The target was a bacterial DUF4258 domain-containing protein: MFLNDYEFTAHAIDVIRERKISESWISDALNNPDWNTVEEDGNLHYFKNIAENNGRVLHVVVNHNAYPKRIVTVYFDRKYKTIKRVKSEE

The starting binder was a nanobody of 121 residues: QVQLVETGGGSVQAGDSLTLSCAASERTSSFFDIGWYRQVPGKEREPVAALGTISGSTNYADSVEGRFTISRDNAKNTMYLRMSSLKPEDTAVYYCAASRLFSRTFSFRYWGQGTQVTVSS

Predicted starting complex, target first:
């Protein structure tokens, strides 16, 4: 049941609109994350580097105990930054 | 609870215009998708129009494209279906719909009770 697997909170929708987060970035993070974890809040946390936004990490928070699963919030996580090319010297 | 209430239905002549309204119990911007469906007795409910509130993308059934327009006024918690060049085959009960579901196609969780539109020749 991939269709209708998720439902946004009203808060998440407001944040997505305010921060101009693309629906395709959210879908990509949920379907093909770069990594994910279960955190102390009991939620699944999905992370995806977004090349179109300077490699910033999109962080999607999901309550997986709800049906459909609930997207609690979405944001660009400053904790994880794009790694710049490092000049090697030996 | 989310509540949706349609108004503006009625009987009109072919070629006329009619605008349906749908009052929501909360801001239309709190939904991911909004839309309109219609149903003729004995047939399945069919999509008429849909609007993604983030993207602004609209989609219309082929039978109504160019004649019907979905819109909204977030300040009034209201969505609209403006119907022009009405035909007898547009006769149906019209339902407004909304959801926060995230899916590849328009999909709806909340529904109004419906309003009858009758178009005479």
């Amino acid at each position: 049941m991939f269709l209708n697997d998720y439902e946004f909170t009203a808060h998440a929708i407001d944040v997505i609109r305010e921060r101009k987060i693309s629906e395709s970035w959210i879908s990509d993070a949920l379907n093909n994350p770069d990594w994910n974890t279960v955190e102390e809040d009991g939620n699944l946390h999905y992370f995806k580097n977004i090349a179109e936004n300077n490699g910033r990490v999109l962080h999607v928070v999901v309550n997986h105990n709800a049906y459909p699963k609930r997207i609690v919030t979405v944001y660009f996580d400053r904790k994880y930054k794009t790694i710049k090319r490092v000049k090697s010297e030996e | 609870q989310v509540q949706l209430v349609e108004t503006g239905g009625g009987s009109v002549q072919a070629g006329d215009s009619l605008t349906l309204s749908c009052a929501a119990s909360e801001r239309t911007s709190s939904f991911f998708d909004i839309g309109w469906y219609r149903q003729v007795p004995g047939k399945e409910r069919e999509p008429v129009a849909a609007l993604g509130t983030i993207s602004g993308s609209t989609n219309y059934a082929d039978s109504v494209e160019g004649r019907f327009t979905i819109s909204r006024d977030n300040a009034k918690n209201t969505m609209y279906l403006r119907m022009s060049s009405l035909k007898p085959e547009d006769t149906a009960v019209y339902y407004c719909a909304a959801s926060r579901l995230f899916s590849r196609t328009f999909s709806f969780r909340y529904w109004g009770q419906g309003t009858q539109v009758t178009v005479s020749s």

The site combined a strand of the target, Tyr6 to Phe8, with neighbouring helices and loops. From the binder's CDR3, Arg100 paired its backbone with target Phe8, while Phe102 lay among target Tyr6, Phe8, Glu23, Ile26, Ser27, Leu30 and Ile71. CDR1 and CDR2 met the helix bearing target Ile16 and Arg17. Residues are numbered sequentially along each chain, not by an antibody scheme.

All structures and effects on binding described here were computed, and none was measured at the bench. Each mutant was made from the best design so far, the incumbent, and compared with it.

L101R, in CDR3, was inferior by the score. Leucine had rested against target Asn4 and Glu7, whereas arginine only grazed these residues, Tyr6 and Pro68. Binder Tyr110 gained a hydrogen bond to target Glu7, but binder Phe32 and Ile54 lost their packing on target Glu23 and Ile16, respectively. These mixed changes pointed to no single cause.

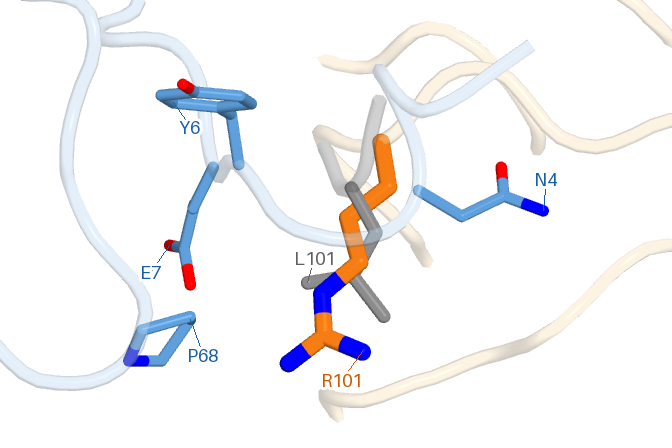
L101R is shown with the old side chain in gray, the new one in orange, and target Asn4, Tyr6, Glu7 and Pro68 in blue. Only one of the repeated predictions is pictured each time, with dashes for its possible hydrogen bonds; some don't hold up in repeat predictions, and the text doesn't count them.

With T28I, in CDR1, predicted affinity fell sharply. Thr28 had no persistent contact with the target, yet the mutant could not be placed reliably on the site. The contacts did not explain this, although losing the hydroxyl may have altered the loop's shape.

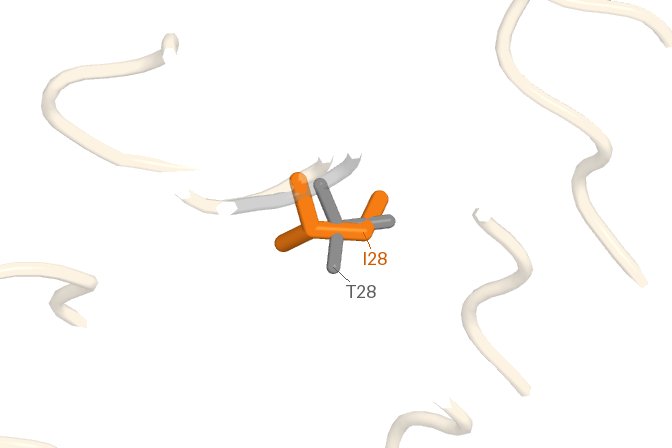
T28I is laid onto the earlier design's pose, with no target residue near enough to draw.

The CDR3 pair L101R+S107D was far less likely to bind, by the model. It replaced both the leucine that lay against target Asn4 and Glu7 and the serine that hydrogen-bonded to Asn4. No dependable complex emerged. Since L101R alone had cost less, the aspartate appeared to add to the damage in this background.

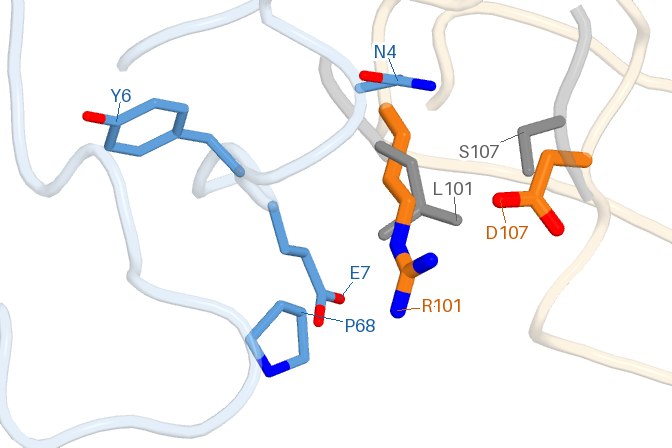
L101R+S107D appears with target Asn4, Tyr6, Glu7 and Pro68.

L101Y had a strongly negative predicted effect and left the binder's position uncertain. A rigid aromatic ring may have fitted poorly where leucine had met target Asn4 and Glu7.

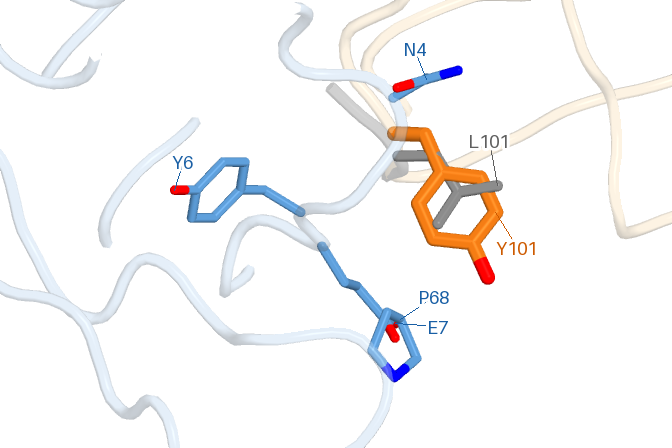
L101Y is drawn beside target Asn4, Tyr6, Glu7 and Pro68.

S29G, in CDR1, greatly reduced predicted binding. Ser29 had hydrogen-bonded to target Arg17 through its backbone, as glycine could in principle also do, but the mutant found no settled orientation. Glycine's extra freedom may have loosened the loop that presented this bond.

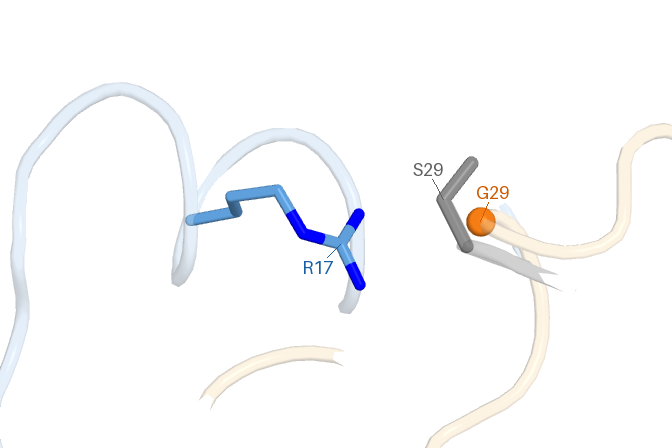
S29G is shown with target Arg17.

I54L+S107D, spanning CDR2 and CDR3, was far inferior by the score. Ile54 had packed against target Ile16, and Ser107 had bonded to target Asn4. The modelled complex was too uncertain to show what replaced either contact or which mutation was responsible. The starting design remained the incumbent.

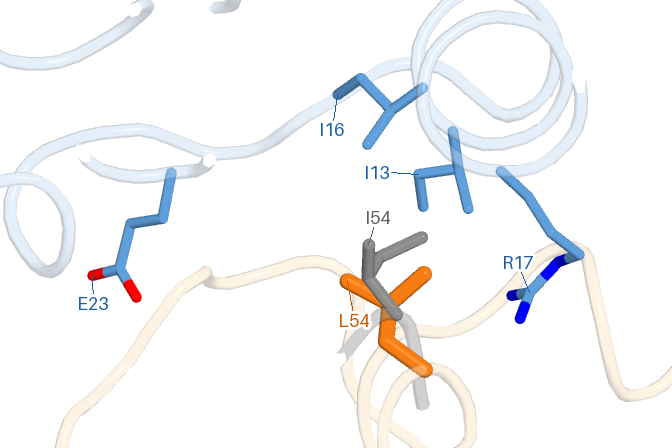
I54L is seen with target Ile13, Ile16, Arg17 and Glu23.

With R104G, in CDR3, predicted affinity rose. Arg104 had only brushed target Leu3, and glycine made no lasting contact, so direct contacts did not account for the gain. Removing a long, charged side chain that did little at the interface may have let the loop settle more comfortably. This mutant became the incumbent.

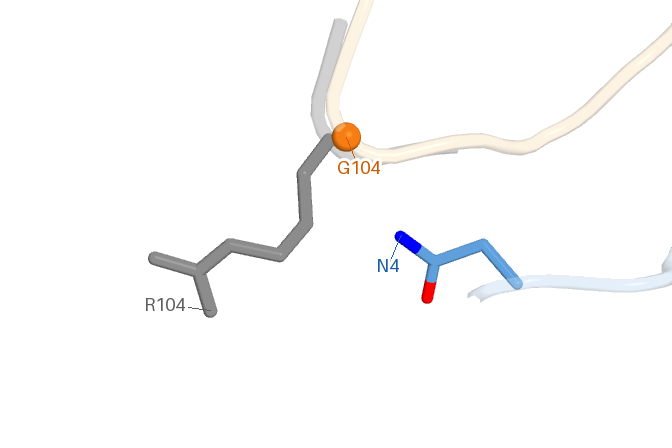
R104G is drawn with target Asn4.

S107D, added alone to the R104G design, greatly reduced predicted binding. Ser107 no longer had a stable target contact in this background, so a broken hydrogen bond could not explain why the mutant lacked a well-defined binding mode. The new charge may have been poorly accommodated by the loop as it then stood.

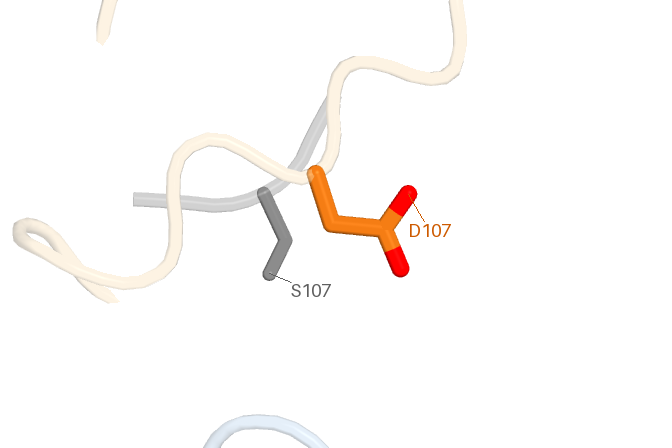
S107D is shown with no target residue within drawing distance.

L101R, now made alongside R104G, was superior by the score and was carried forward. Arginine lay against target Glu7, as leucine had. Binder Phe32 gained packing on target Ile13 and Ile16, and binder Arg100 exchanged contact with target Thr9 for Glu7. Against this, binder Ile54 lost its packing on target Ile16, and Phe102 its backbone bond to target Tyr6. Only Gly104 distinguished this mutant from the earlier L101R, suggesting that it changed how the loop accommodated arginine.

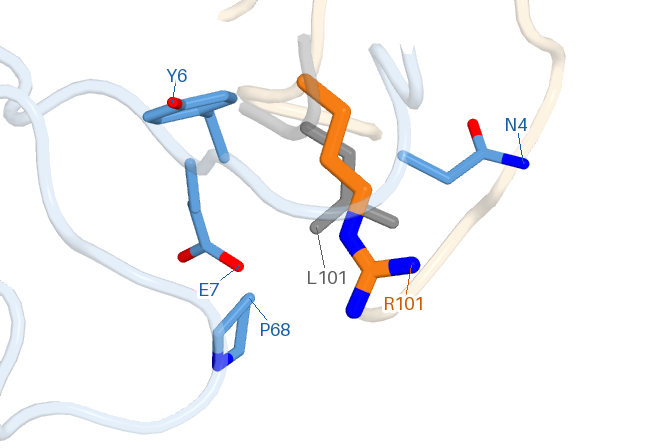
L101R appears among target Asn4, Tyr6, Glu7 and Pro68.

The predicted effect of R100L, in CDR3, was strongly negative. Arg100 had stretched across target Glu7, Phe8, Ala10 and Ile13 while pairing its backbone with Phe8. The leucine mutant had no reliable placement. A shorter, branched, uncharged side chain probably could not cover the same surface or support that pairing.

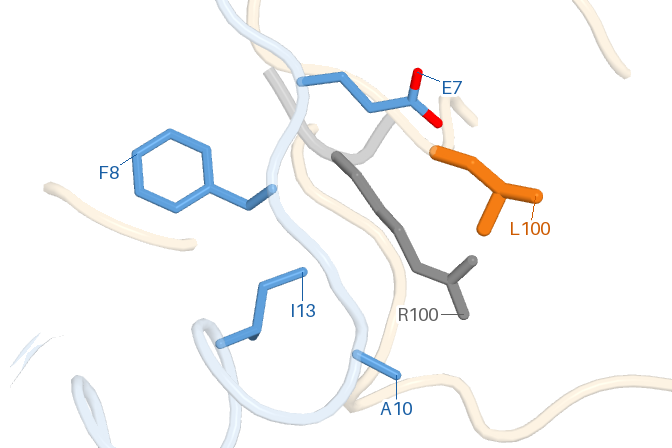
R100L is shown with target Glu7, Phe8, Ala10 and Ile13.

F102H, also in CDR3, made the design far less likely to bind, by the model. Phenylalanine had occupied a largely hydrophobic pocket formed by target Leu3, Tyr6, Phe8, Glu23, Ile26, Ser27, Leu30 and Ile71. Histidine kept only Leu3 and Glu23, forming a hydrogen bond to the latter. Binder Ser103 lost its backbone bond to that glutamate, while binder Arg101 gained packing on target Pro68. The new contacts apparently could not repay the loss of nonpolar burial.

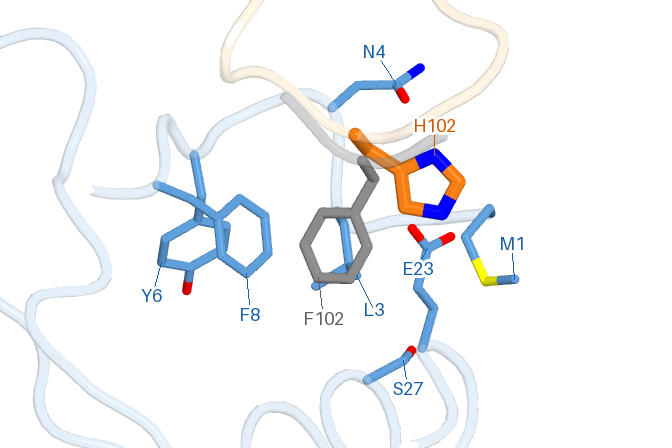
F102H is drawn with target residues including Leu3, Tyr6, Phe8, Glu23 and Ser27.

I54L+S107D, now added to L101R+R104G, improved predicted binding and gave a new incumbent. Ile54 had been only skimming target Ile16, Arg17 and Glu23, whereas leucine packed against Arg17 and Glu23, perhaps because its branch sits farther from the backbone. Asp107 rested on target Asn4, which serine had scarcely reached, and binder Ser29 gained packing on target Arg17. Neither mutation could be credited separately. The same pair had fared badly in the starting design, so its value depended on the rest of CDR3.

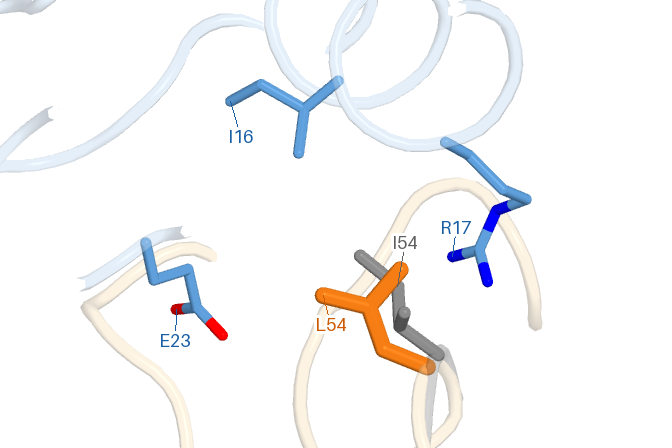
I54L appears beside target Ile16, Arg17 and Glu23.

With R109D, in CDR3, predicted affinity fell steeply, and the complex became ill-defined. Arg109 had lain against target Pro68 in the incumbent and had formed a salt bridge with target Glu7 in the starting design. Aspartate probably lacked the reach for that packing and may also have been repelled by Glu7.

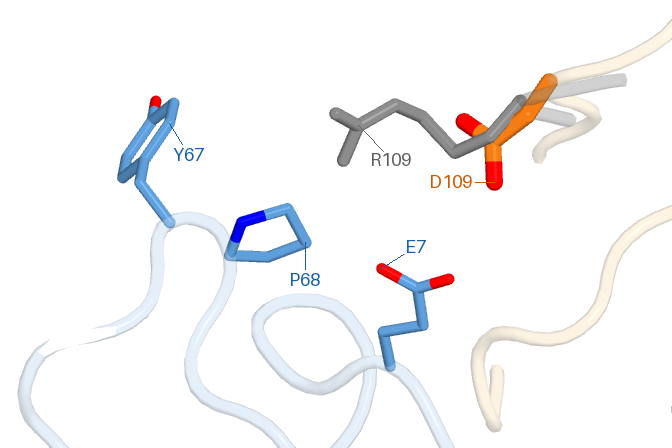
R109D is shown with target Glu7, Tyr67 and Pro68.

R100L, repeated in this incumbent, was far inferior by the score. Arginine had still covered target Glu7, Ala10 and Ile13 and paired with the backbone of Phe8, and leucine again yielded no trustworthy arrangement. The mutations at binder positions 54 and 107 had evidently not relieved the dependence on this residue.

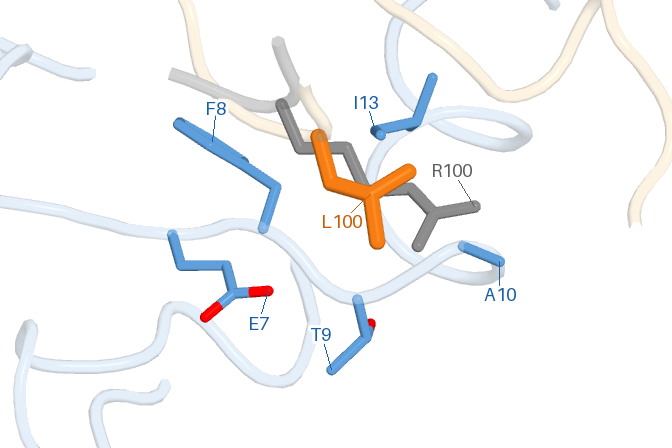
R100L is seen with target Glu7, Phe8, Thr9, Ala10 and Ile13.

S30L+R101G, in CDR1 and CDR3, had a large negative predicted effect. Ser30 had made only glancing contact with target Ala10 and Ile13, while Arg101 had hydrogen-bonded to the backbone of target Asn4 and packed against Asn4 and Pro68. The mutant could not be positioned with confidence. Crowding by leucine, loss of the arginine side chain, or both could have been responsible.

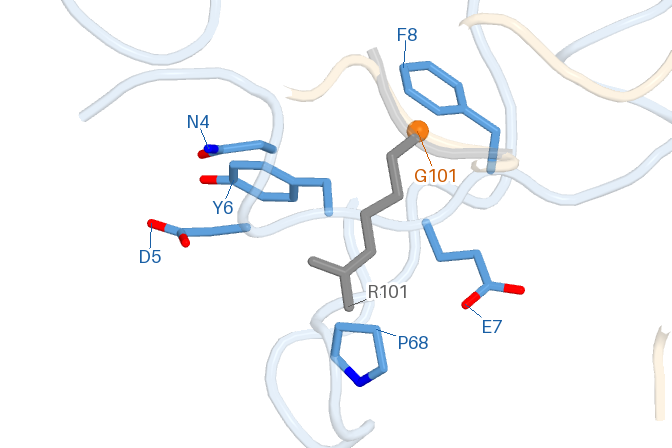
R101G is drawn with target Asn4 through Phe8 and Pro68.

S30F+L54R, in CDR1 and CDR2, was much less likely to bind, by the model. It put a large ring where serine had just reached target Ala10 and Ile13, and a positive charge where leucine had rested on target Arg17 and Glu23. Crowding and repulsion from Arg17 were both plausible, but the binding geometry was unresolved and neither mutation was tried alone.

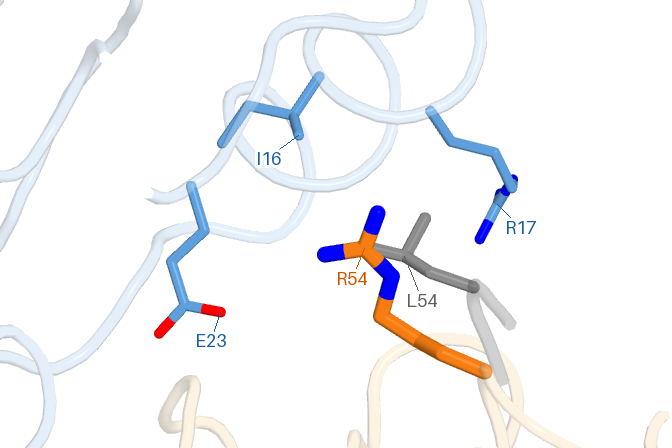
L54R is shown beside target Ile16, Arg17 and Glu23.

The best design overall carried I54L+L101R+R104G+S107D. It was far superior to the start by the score, and its interface was predicted with confidence. Its sequence was: QVQLVETGGGSVQAGDSLTLSCAASERTSSFFDIGWYRQVPGKEREPVAALGTLSGSTNYADSVEGRFTISRDNAKNTMYLRMSSLKPEDTAVYYCAASRRFSGTFDFRYWGQGTQVTVSS

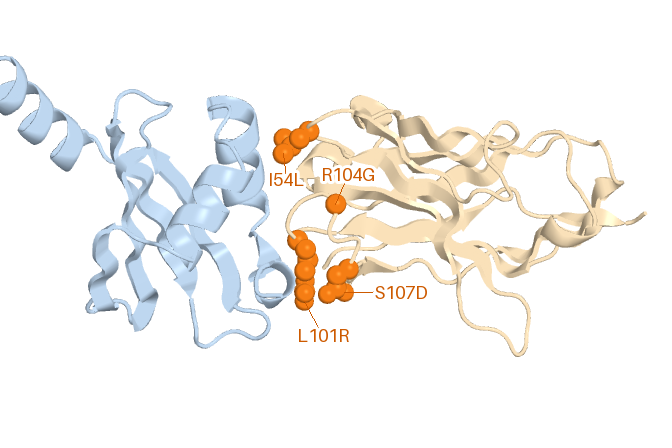
The whole final complex is shown with the target in pale blue, the binder in pale orange, and the side chains that differ from the start as orange spheres.

Against this target, the predictions favored an interface centred on CDR3. Binder position 102 called for a nonpolar aromatic ring in the target's hydrophobic pocket, and position 100 for a long arginine with its backbone paired to target Phe8. Binder Arg101, Thr105 and Asp107 gathered around target Asn4, and binder Arg109 met target Pro68. Binder Ser103 and Tyr110 supplied hydrogen bonds to target Glu23 and Glu7, respectively. On the target's helices, binder Phe32 and Leu54 provided nonpolar packing, while Ser29 and Thr53 bonded to target Arg17.

Some preferences were conditional: binder Arg101 was favored only with Gly104, and the Leu54 and Asp107 pair only once both were present. The predictions disfavored histidine at binder position 102, leucine at 100 and aspartate at 109, along with isoleucine at 28, glycine at 29 and tyrosine at 101 in the starting background. Bulky residues at binder position 30 were also suspect, although they were tried only alongside other mutations.